Client: What is the target?

Consultant: A GIY-YIG domain-containing protein from Archaeoglobales, possibly one domain of it.

Client: Here is its sequence: MVKGRSYILVLKLDRESIVEVGALGKIVFKPGYYLYVGSAKVGVSRICRHFRREKKLKWHIDYLSVVAEPLHAYLFHREECDVAAMLAERFECIPRFGCSDCLCRSHLFYSAKLPTFHAPILRPEDCR

And the starting minibinder: NREERAETFYQLLDLNIFDPEQVEDEAAAERLRQQNEAYAQQTLAFFRSLPPADQRFIIQDMERNGHSRPMLAAVRAIHAQ

Co-folded model of the target and the binder:
């Protein structure tokens, strides 16, 4: 089985929220959709973790997912930073979010409208 | 090796991640559709260049991973020739 390398997690935020994101401090998130880029190299189970509500807060994305609903993820065979760079061409970013290991400005992006991508979808029901 | 060739195939599939139906500017959307078609043809040309055993491996892997039905149908047709 050829494994994917990266994913985009889509989250919905219904109302403006102030969230303390670890060392990044307090961030004001406006309502809409958020696009989080992560690594799929360790497998789908890491992505499925995002769909569960009971989890320890480990990554920047965990803090956002307390208030934002994860909808589904798109899967890619491109590297995580390549996908983040492509998103940066079209979407506003939340600076320094989730990018400790790369030169990207961010791995979290914002869209006022629900985005779709040309990629396979992983949904919560696929995680059983 | 075979796994590397399969990875190359999948990376060609991912050359453009954007959906033309999400682009409000019709001229930009049309350019994106044309680019997606060009990438699809590049992907199929690469697949066509592979030995039958590699083609079979990719088809079987796509079936297990639930990849897009249109691309799966296209590579199946090439392999059957």
């Amino acid at each position: 089985m050829v494994k994917g390398r990266s994913y985009i997690l889509v989250l919905k935020l219904d109302r403006e929220s102030i969230v303390e994101v670890g060392a990044l401090g307090k961030i004001v998130f406006k309502p809409g959709y958020y696009l989080y880029v992560g690594s799929a190299k360790v497998g789908v189970s890491r992505i499925c973790r995002h769909f569960r509500r009971e989890k320890k807060l480990k990554w920047h994305i965990d803090y956002l997912s307390v208030v934002a609903e994860p909808l589904h993820a798109y899967l890619f065979h491109r590297e995580e930073c390549d996908v983040a760079a492509m998103l940066a061409e079209r979407f506003e970013c939340i600076p320094r979010f989730g990018c400790s290991d790369c030169l990207c400005r961010s791995h979290l992006f914002y869209s006022a409208k629900l985005p779709t991508f040309h990629a396979p979808i992983l949904r919560p029901e696929d995680c059983r | 090796n075979r796994e590397e060739r399969a990875e190359t195939f999948y990376q060609l599939l991912d050359l453009n991640i954007f959906d033309p139906e999400q682009v409000e500017d019709e001229a930009a959307a049309e350019r994106l559709r044309q680019q997606n078609e060009a990438y699809a043809q590049q992907t199929l040309a690469f697949f066509r260049s592979l030995p039958p055993a590699d083609q079979r491996f990719i088809i079987q892997d796509m079936e297990r991973n639930g990849h897009s039905r249109p691309m799966l149908a296209a590579v199946r047709a090439i392999h059957a020739q």

Where is the site?

Consultant: Around target residues 76 to 91 and 111 to 120, a mix of strand, helix and loop. Every structure and outcome here is inferred by computation, not measured.

Client: On the binder, what about Ile17 to Asn with Arg64 to Phe?

Consultant: Neither has dependable contacts, since the starting design cannot be placed reliably. The variant ranks worse. Its placement is also uncertain, leaving no structural explanation.

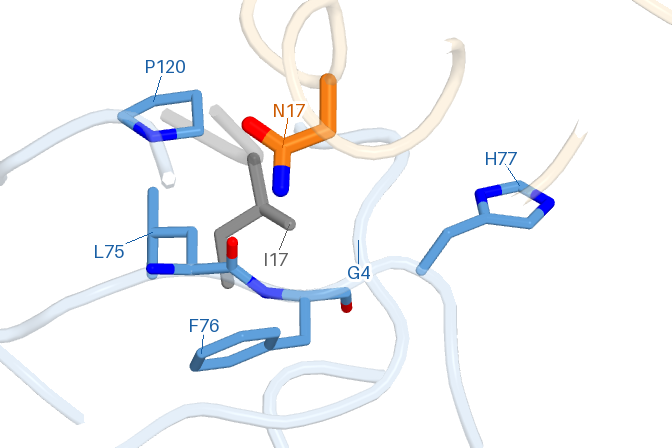
Ile17 to Asn near target Phe76 and His77, with the old binder overlaid on the new pose (old side chain gray, new orange, target blue). Throughout, dashed lines are the polar contacts of just the one model drawn; the discussion ignores those that don't recur across predictions.

Client: Asn65 to Val and His67 to Val?

Consultant: These, in helix 3 and the following loop, also lack known partners. The pair ranks better and becomes the baseline. Val65 rests against target Pro120 and Val67 grazes it, so a nonpolar patch plausibly helps settle the binder.

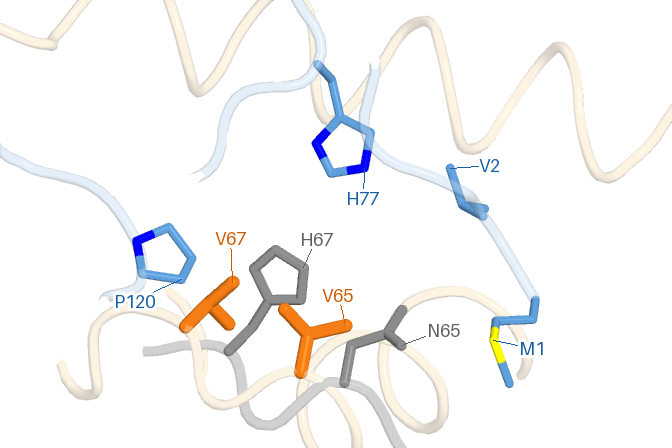
Asn65 to Val and His67 to Val, with target His77 and Pro120.

Client: Asp14, Ile17 and Gln22, all to Glu?

Consultant: Asp14, in helix 1, touches target Phe76 and Arg78 and hydrogen-bonds to the His77 backbone. In the next loop, Ile17 meets target Phe76 and Met86 and pairs backbones with His118, while Gln22 hydrogen-bonds to Thr116. Predicted affinity is far lower. No reliable pose remains; charge beside Phe76 is one possible cause.

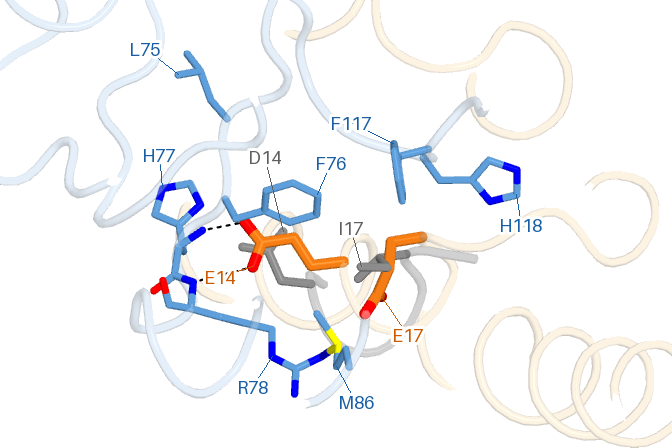
Ile17 to Glu and Asp14 to Glu, with target Phe76, Arg78 and Met86.

Client: Ile17 to Ala, Gln22 to Asp and Phe46 to Tyr?

Consultant: The first two have the contacts just described; Phe46, in helix 2, has no consistent ones. This comes out far ahead in the prediction and is the new baseline. Ala17 keeps target Phe76 and His118, Asp22 meets Pro115 and bonds to the Thr116 backbone, and Tyr46 stays uninvolved. Helix 1 gains contacts with target His77 and Arg78. Smaller loop residues may allow closer seating, though no substitution can be credited alone.

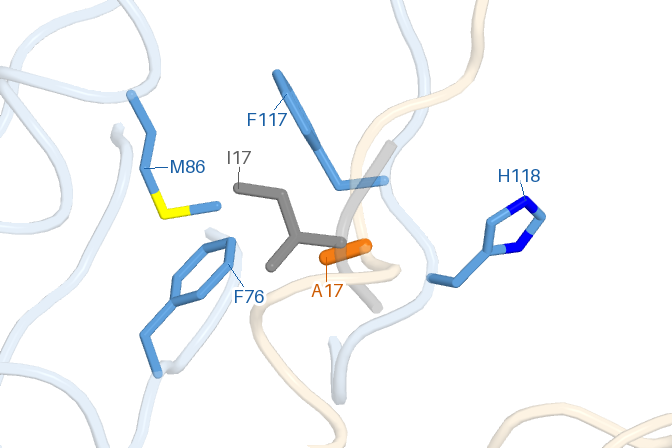
Ile17 to Ala, with target Phe76, Met86 and His118.

Client: Asp22 to Leu, Ala28 to Val and Leu32 to Phe?

Consultant: Asp22 holds the target's Thr116 backbone; in helix 2, Ala28 brushes target Glu89 and Leu32 leans on Arg90. The variant ranks far worse. Its position becomes uncertain, perhaps through added bulk or the lost hydrogen bond.

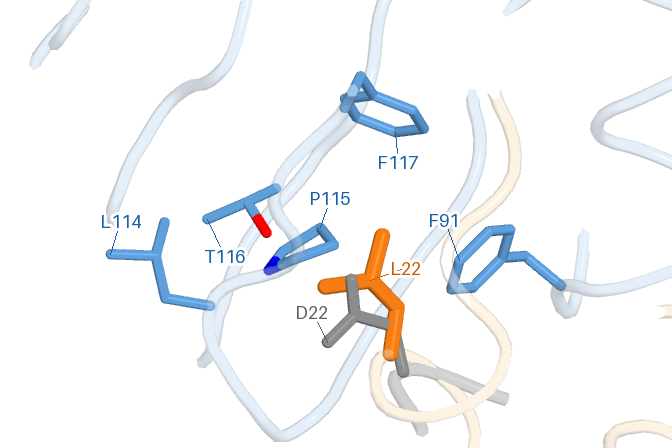
Asp22 to Leu, overlaid on the earlier pose, with target Pro115 and Thr116.

Client: Phe18 to Trp and Gln35 to Arg?

Consultant: Loop residue Phe18 nestles among target Met86, Leu87, Arg90, Phe91 and Phe117. Gln35, in helix 2, hydrogen-bonds to Arg90. The combination is predicted to be very harmful. The pose dissolves: Trp may crowd the pocket, and Arg may repel Arg90.

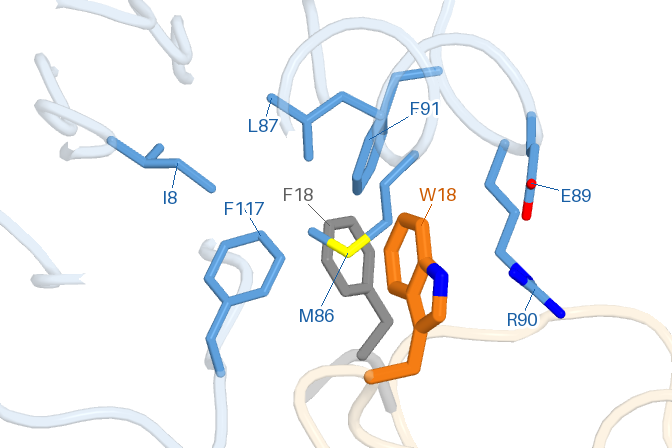
Phe18 to Trp, with target Met86, Leu87, Phe91 and Phe117.

Client: Phe18 to Met alone?

Consultant: That replaces the ring in the same largely hydrophobic pocket. Predicted affinity drops sharply, and the binder has no settled placement. Flexible Met probably cannot reproduce a flat ring's fit.

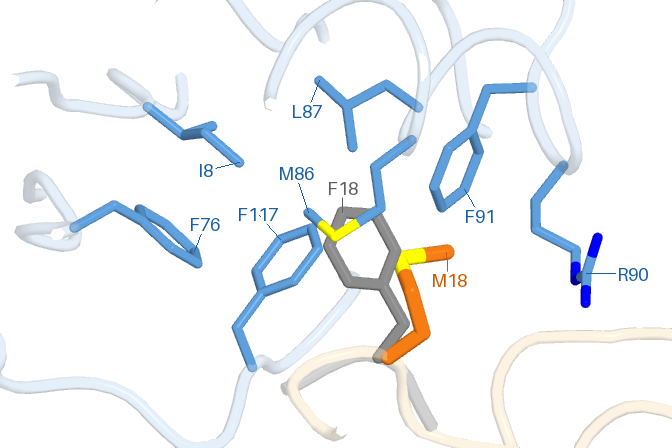
Phe18 to Met, with target Met86, Leu87, Phe91 and Phe117.

Client: Leu32 to Pro?

Consultant: Leu32 lies against target Arg90. This ranks far worse, without a trustworthy pose. Proline lacks the backbone NH a helix needs, so it likely distorts helix 2.

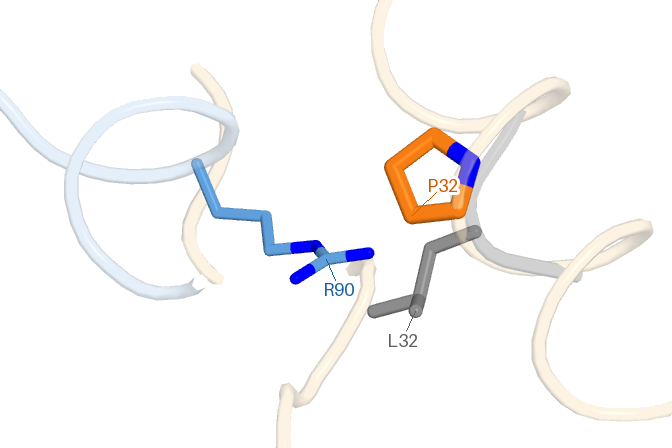
Leu32 to Pro, overlaid on the earlier pose, with target Arg90.

Client: Asp14 to Leu and Leu15 to Glu?

Consultant: Asp14 bonds to the backbone of target His77 and Arg78; Leu15 touches Arg78 and Met86. The variant falls far behind in the prediction. No interface can be assigned. The swap probably costs hydrogen bonds while putting charge against nonpolar Met86.

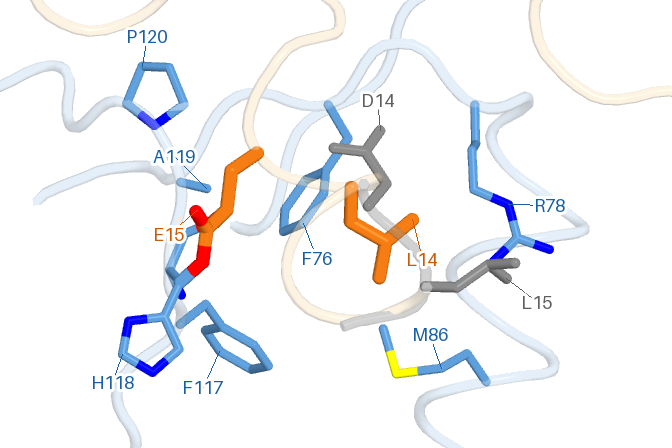
Asp14 to Leu and Leu15 to Glu, with target Phe76, Arg78 and Met86.

Client: Glu21 to Trp?

Consultant: This loop residue only skims target Lys113. The substitution is predicted to be harmless, ranking about level, and the baseline stays. Trp21 brushes target Leu114, Pro115 and Thr116. Binder Phe18 gains contacts while Ala17 and Asp22 lose some, so the shifts may cancel.

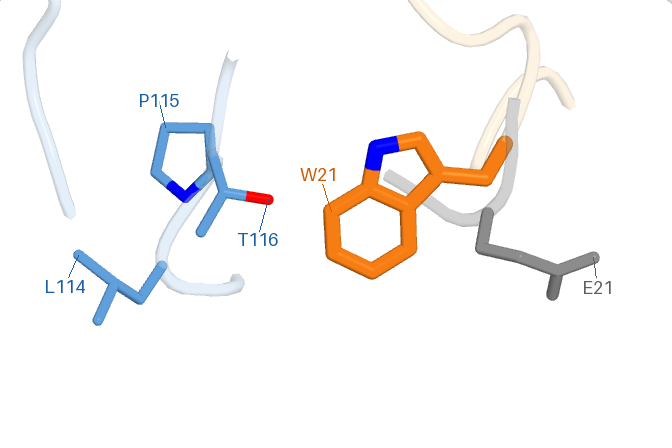
Glu21 to Trp, with target Leu114, Pro115 and Thr116.

Client: Glu7 to Met, Gln11 to Met and Phe18 to Trp?

Consultant: In helix 1, Glu7 forms a salt bridge with target Arg5, and both it and Gln11 hydrogen-bond to His77. Phe18 fills its pocket. The trio ranks far worse and cannot be positioned reliably. Lost polar bonds, an oversized ring or both could be responsible.

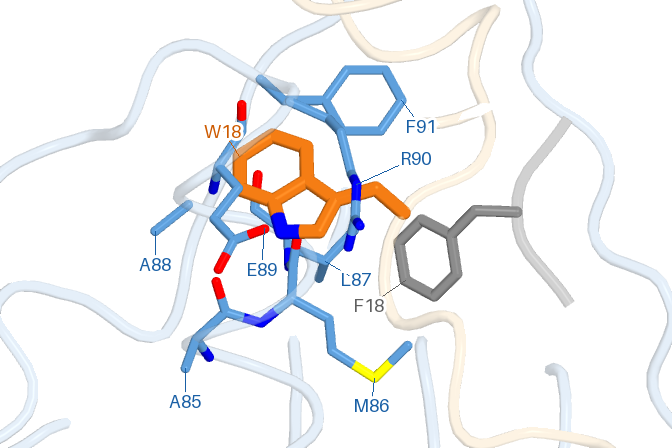
Phe18 to Trp, overlaid on the earlier pose, with target Met86, Leu87 and Phe91.

Client: Gln35 to Asp?

Consultant: Gln35 has that hydrogen bond to target Arg90. Predicted affinity is higher, making this the baseline. Asp35 forms a salt bridge with Arg90, apparently outweighing repulsion from target Glu89. Binder Glu24 also gains a hold on target Ala112.

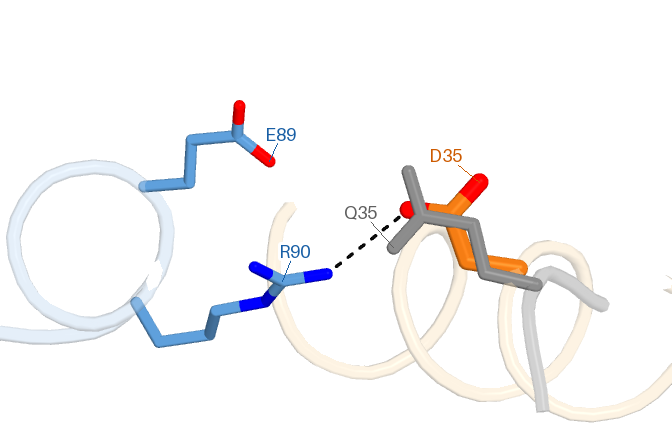
Gln35 to Asp, with target Glu89 and Arg90.

Client: Tyr10 to Gly and Glu24 to Arg?

Consultant: Tyr10, in helix 1, rests on target His77; loop residue Glu24 bonds to the Ala112 backbone. The pair comes out far behind in the prediction. Gly10 makes only a backbone bond to His77, Arg24 moves to target Arg90 and Phe91, and binder Leu15 loses target Met86. Glycine may loosen the helix, or Arg may pull the loop aside.

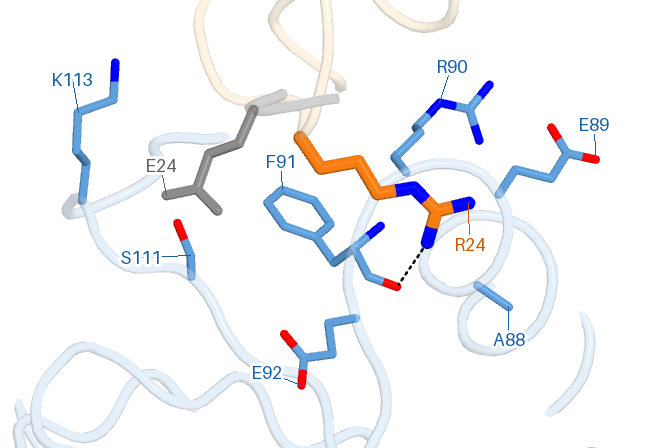
Glu24 to Arg, with target Glu89, Arg90 and Phe91.

Client: Ala17 to Thr?

Consultant: Ala17 sits against target Phe76 and His118, pairing backbones with the latter. Thr ranks far worse, leaving the pose unresolved. Since even the larger Ile allowed a pose, polarity may matter here as well as size.

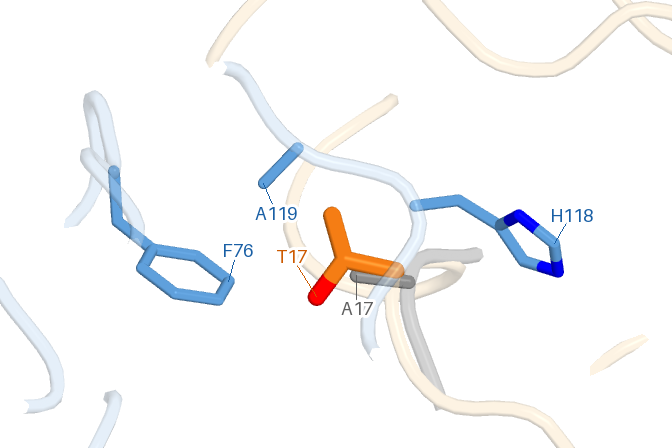
Ala17 to Thr, overlaid on the earlier pose, with target Phe76 and His118.

Client: Asp22 to Ser?

Consultant: Asp22 touches target Pro115 and bonds to the Thr116 backbone. The substitution is predicted to be very harmful. Yet Ser keeps both contacts and adds a bond to Thr116. Binder Phe18 loses target Phe91 and Val65 loses Pro120, but others gain partners, so contacts do not clearly explain the drop.

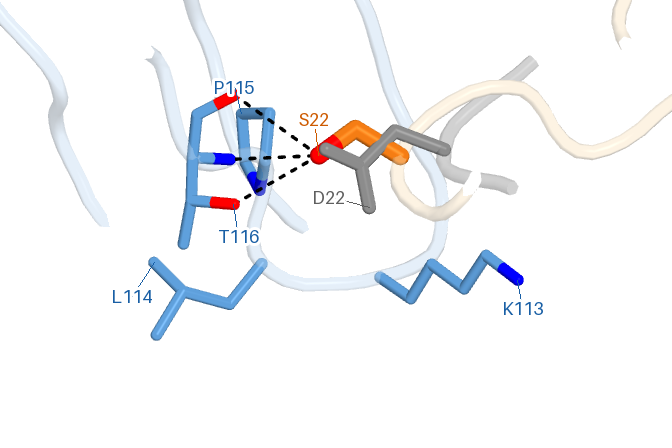
Asp22 to Ser, with target Lys113, Pro115 and Thr116.

Client: Tyr10 to His and Phe18 to Ala?

Consultant: Tyr10 covers target His77 and Phe18 occupies the hydrophobic pocket. Predicted affinity is much lower, with no dependable pose. Emptying the pocket is the likely cause, though His10 may contribute.

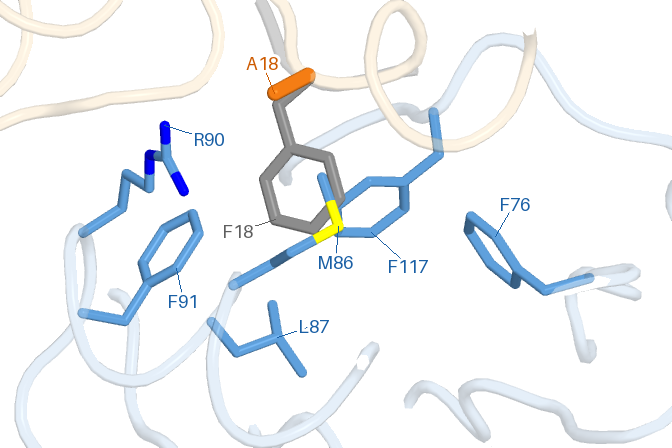
Tyr10 to His is omitted from this view of Phe18 to Ala, overlaid on the earlier pose with target Met86, Phe91 and Phe117.

Client: Which design is best overall?

Consultant: The one carrying Ala17, Asp22, Asp35, Tyr46, Val65 and Val67. It ranks far better than the start, with a confidently predicted interface: NREERAETFYQLLDLNAFDPEDVEDEAAAERLRQDNEAYAQQTLAYFRSLPPADQRFIIQDMERVGVSRPMLAAVRAIHAQ

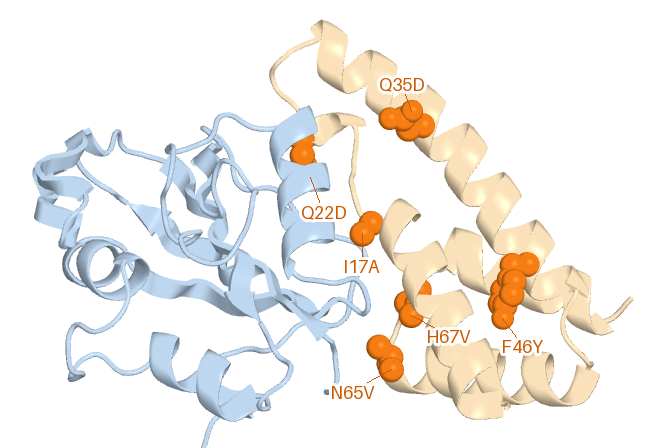
The final complex, target pale blue and binder pale orange, with substituted side chains as orange spheres.

Client: What does this target want from a binder?

Consultant: The predictions favor Phe18 in the pocket of target Met86, Leu87, Phe91 and Phe117, small nonpolar Ala17 beside target Phe76 and His118, Asp22 at the target's Thr116 backbone, and Asp35 opposite target Arg90. With evidence only from combined substitutions, they also favor polar Glu7, Gln11 and Asp14 along target Arg5, His77 and Arg78, with Tyr10 and Leu15 alongside, and Val65 against target Pro120. Binder position 21 appears tolerant. They disfavor replacing Phe18, polar residues at 17, Ser at 22 and proline at 32.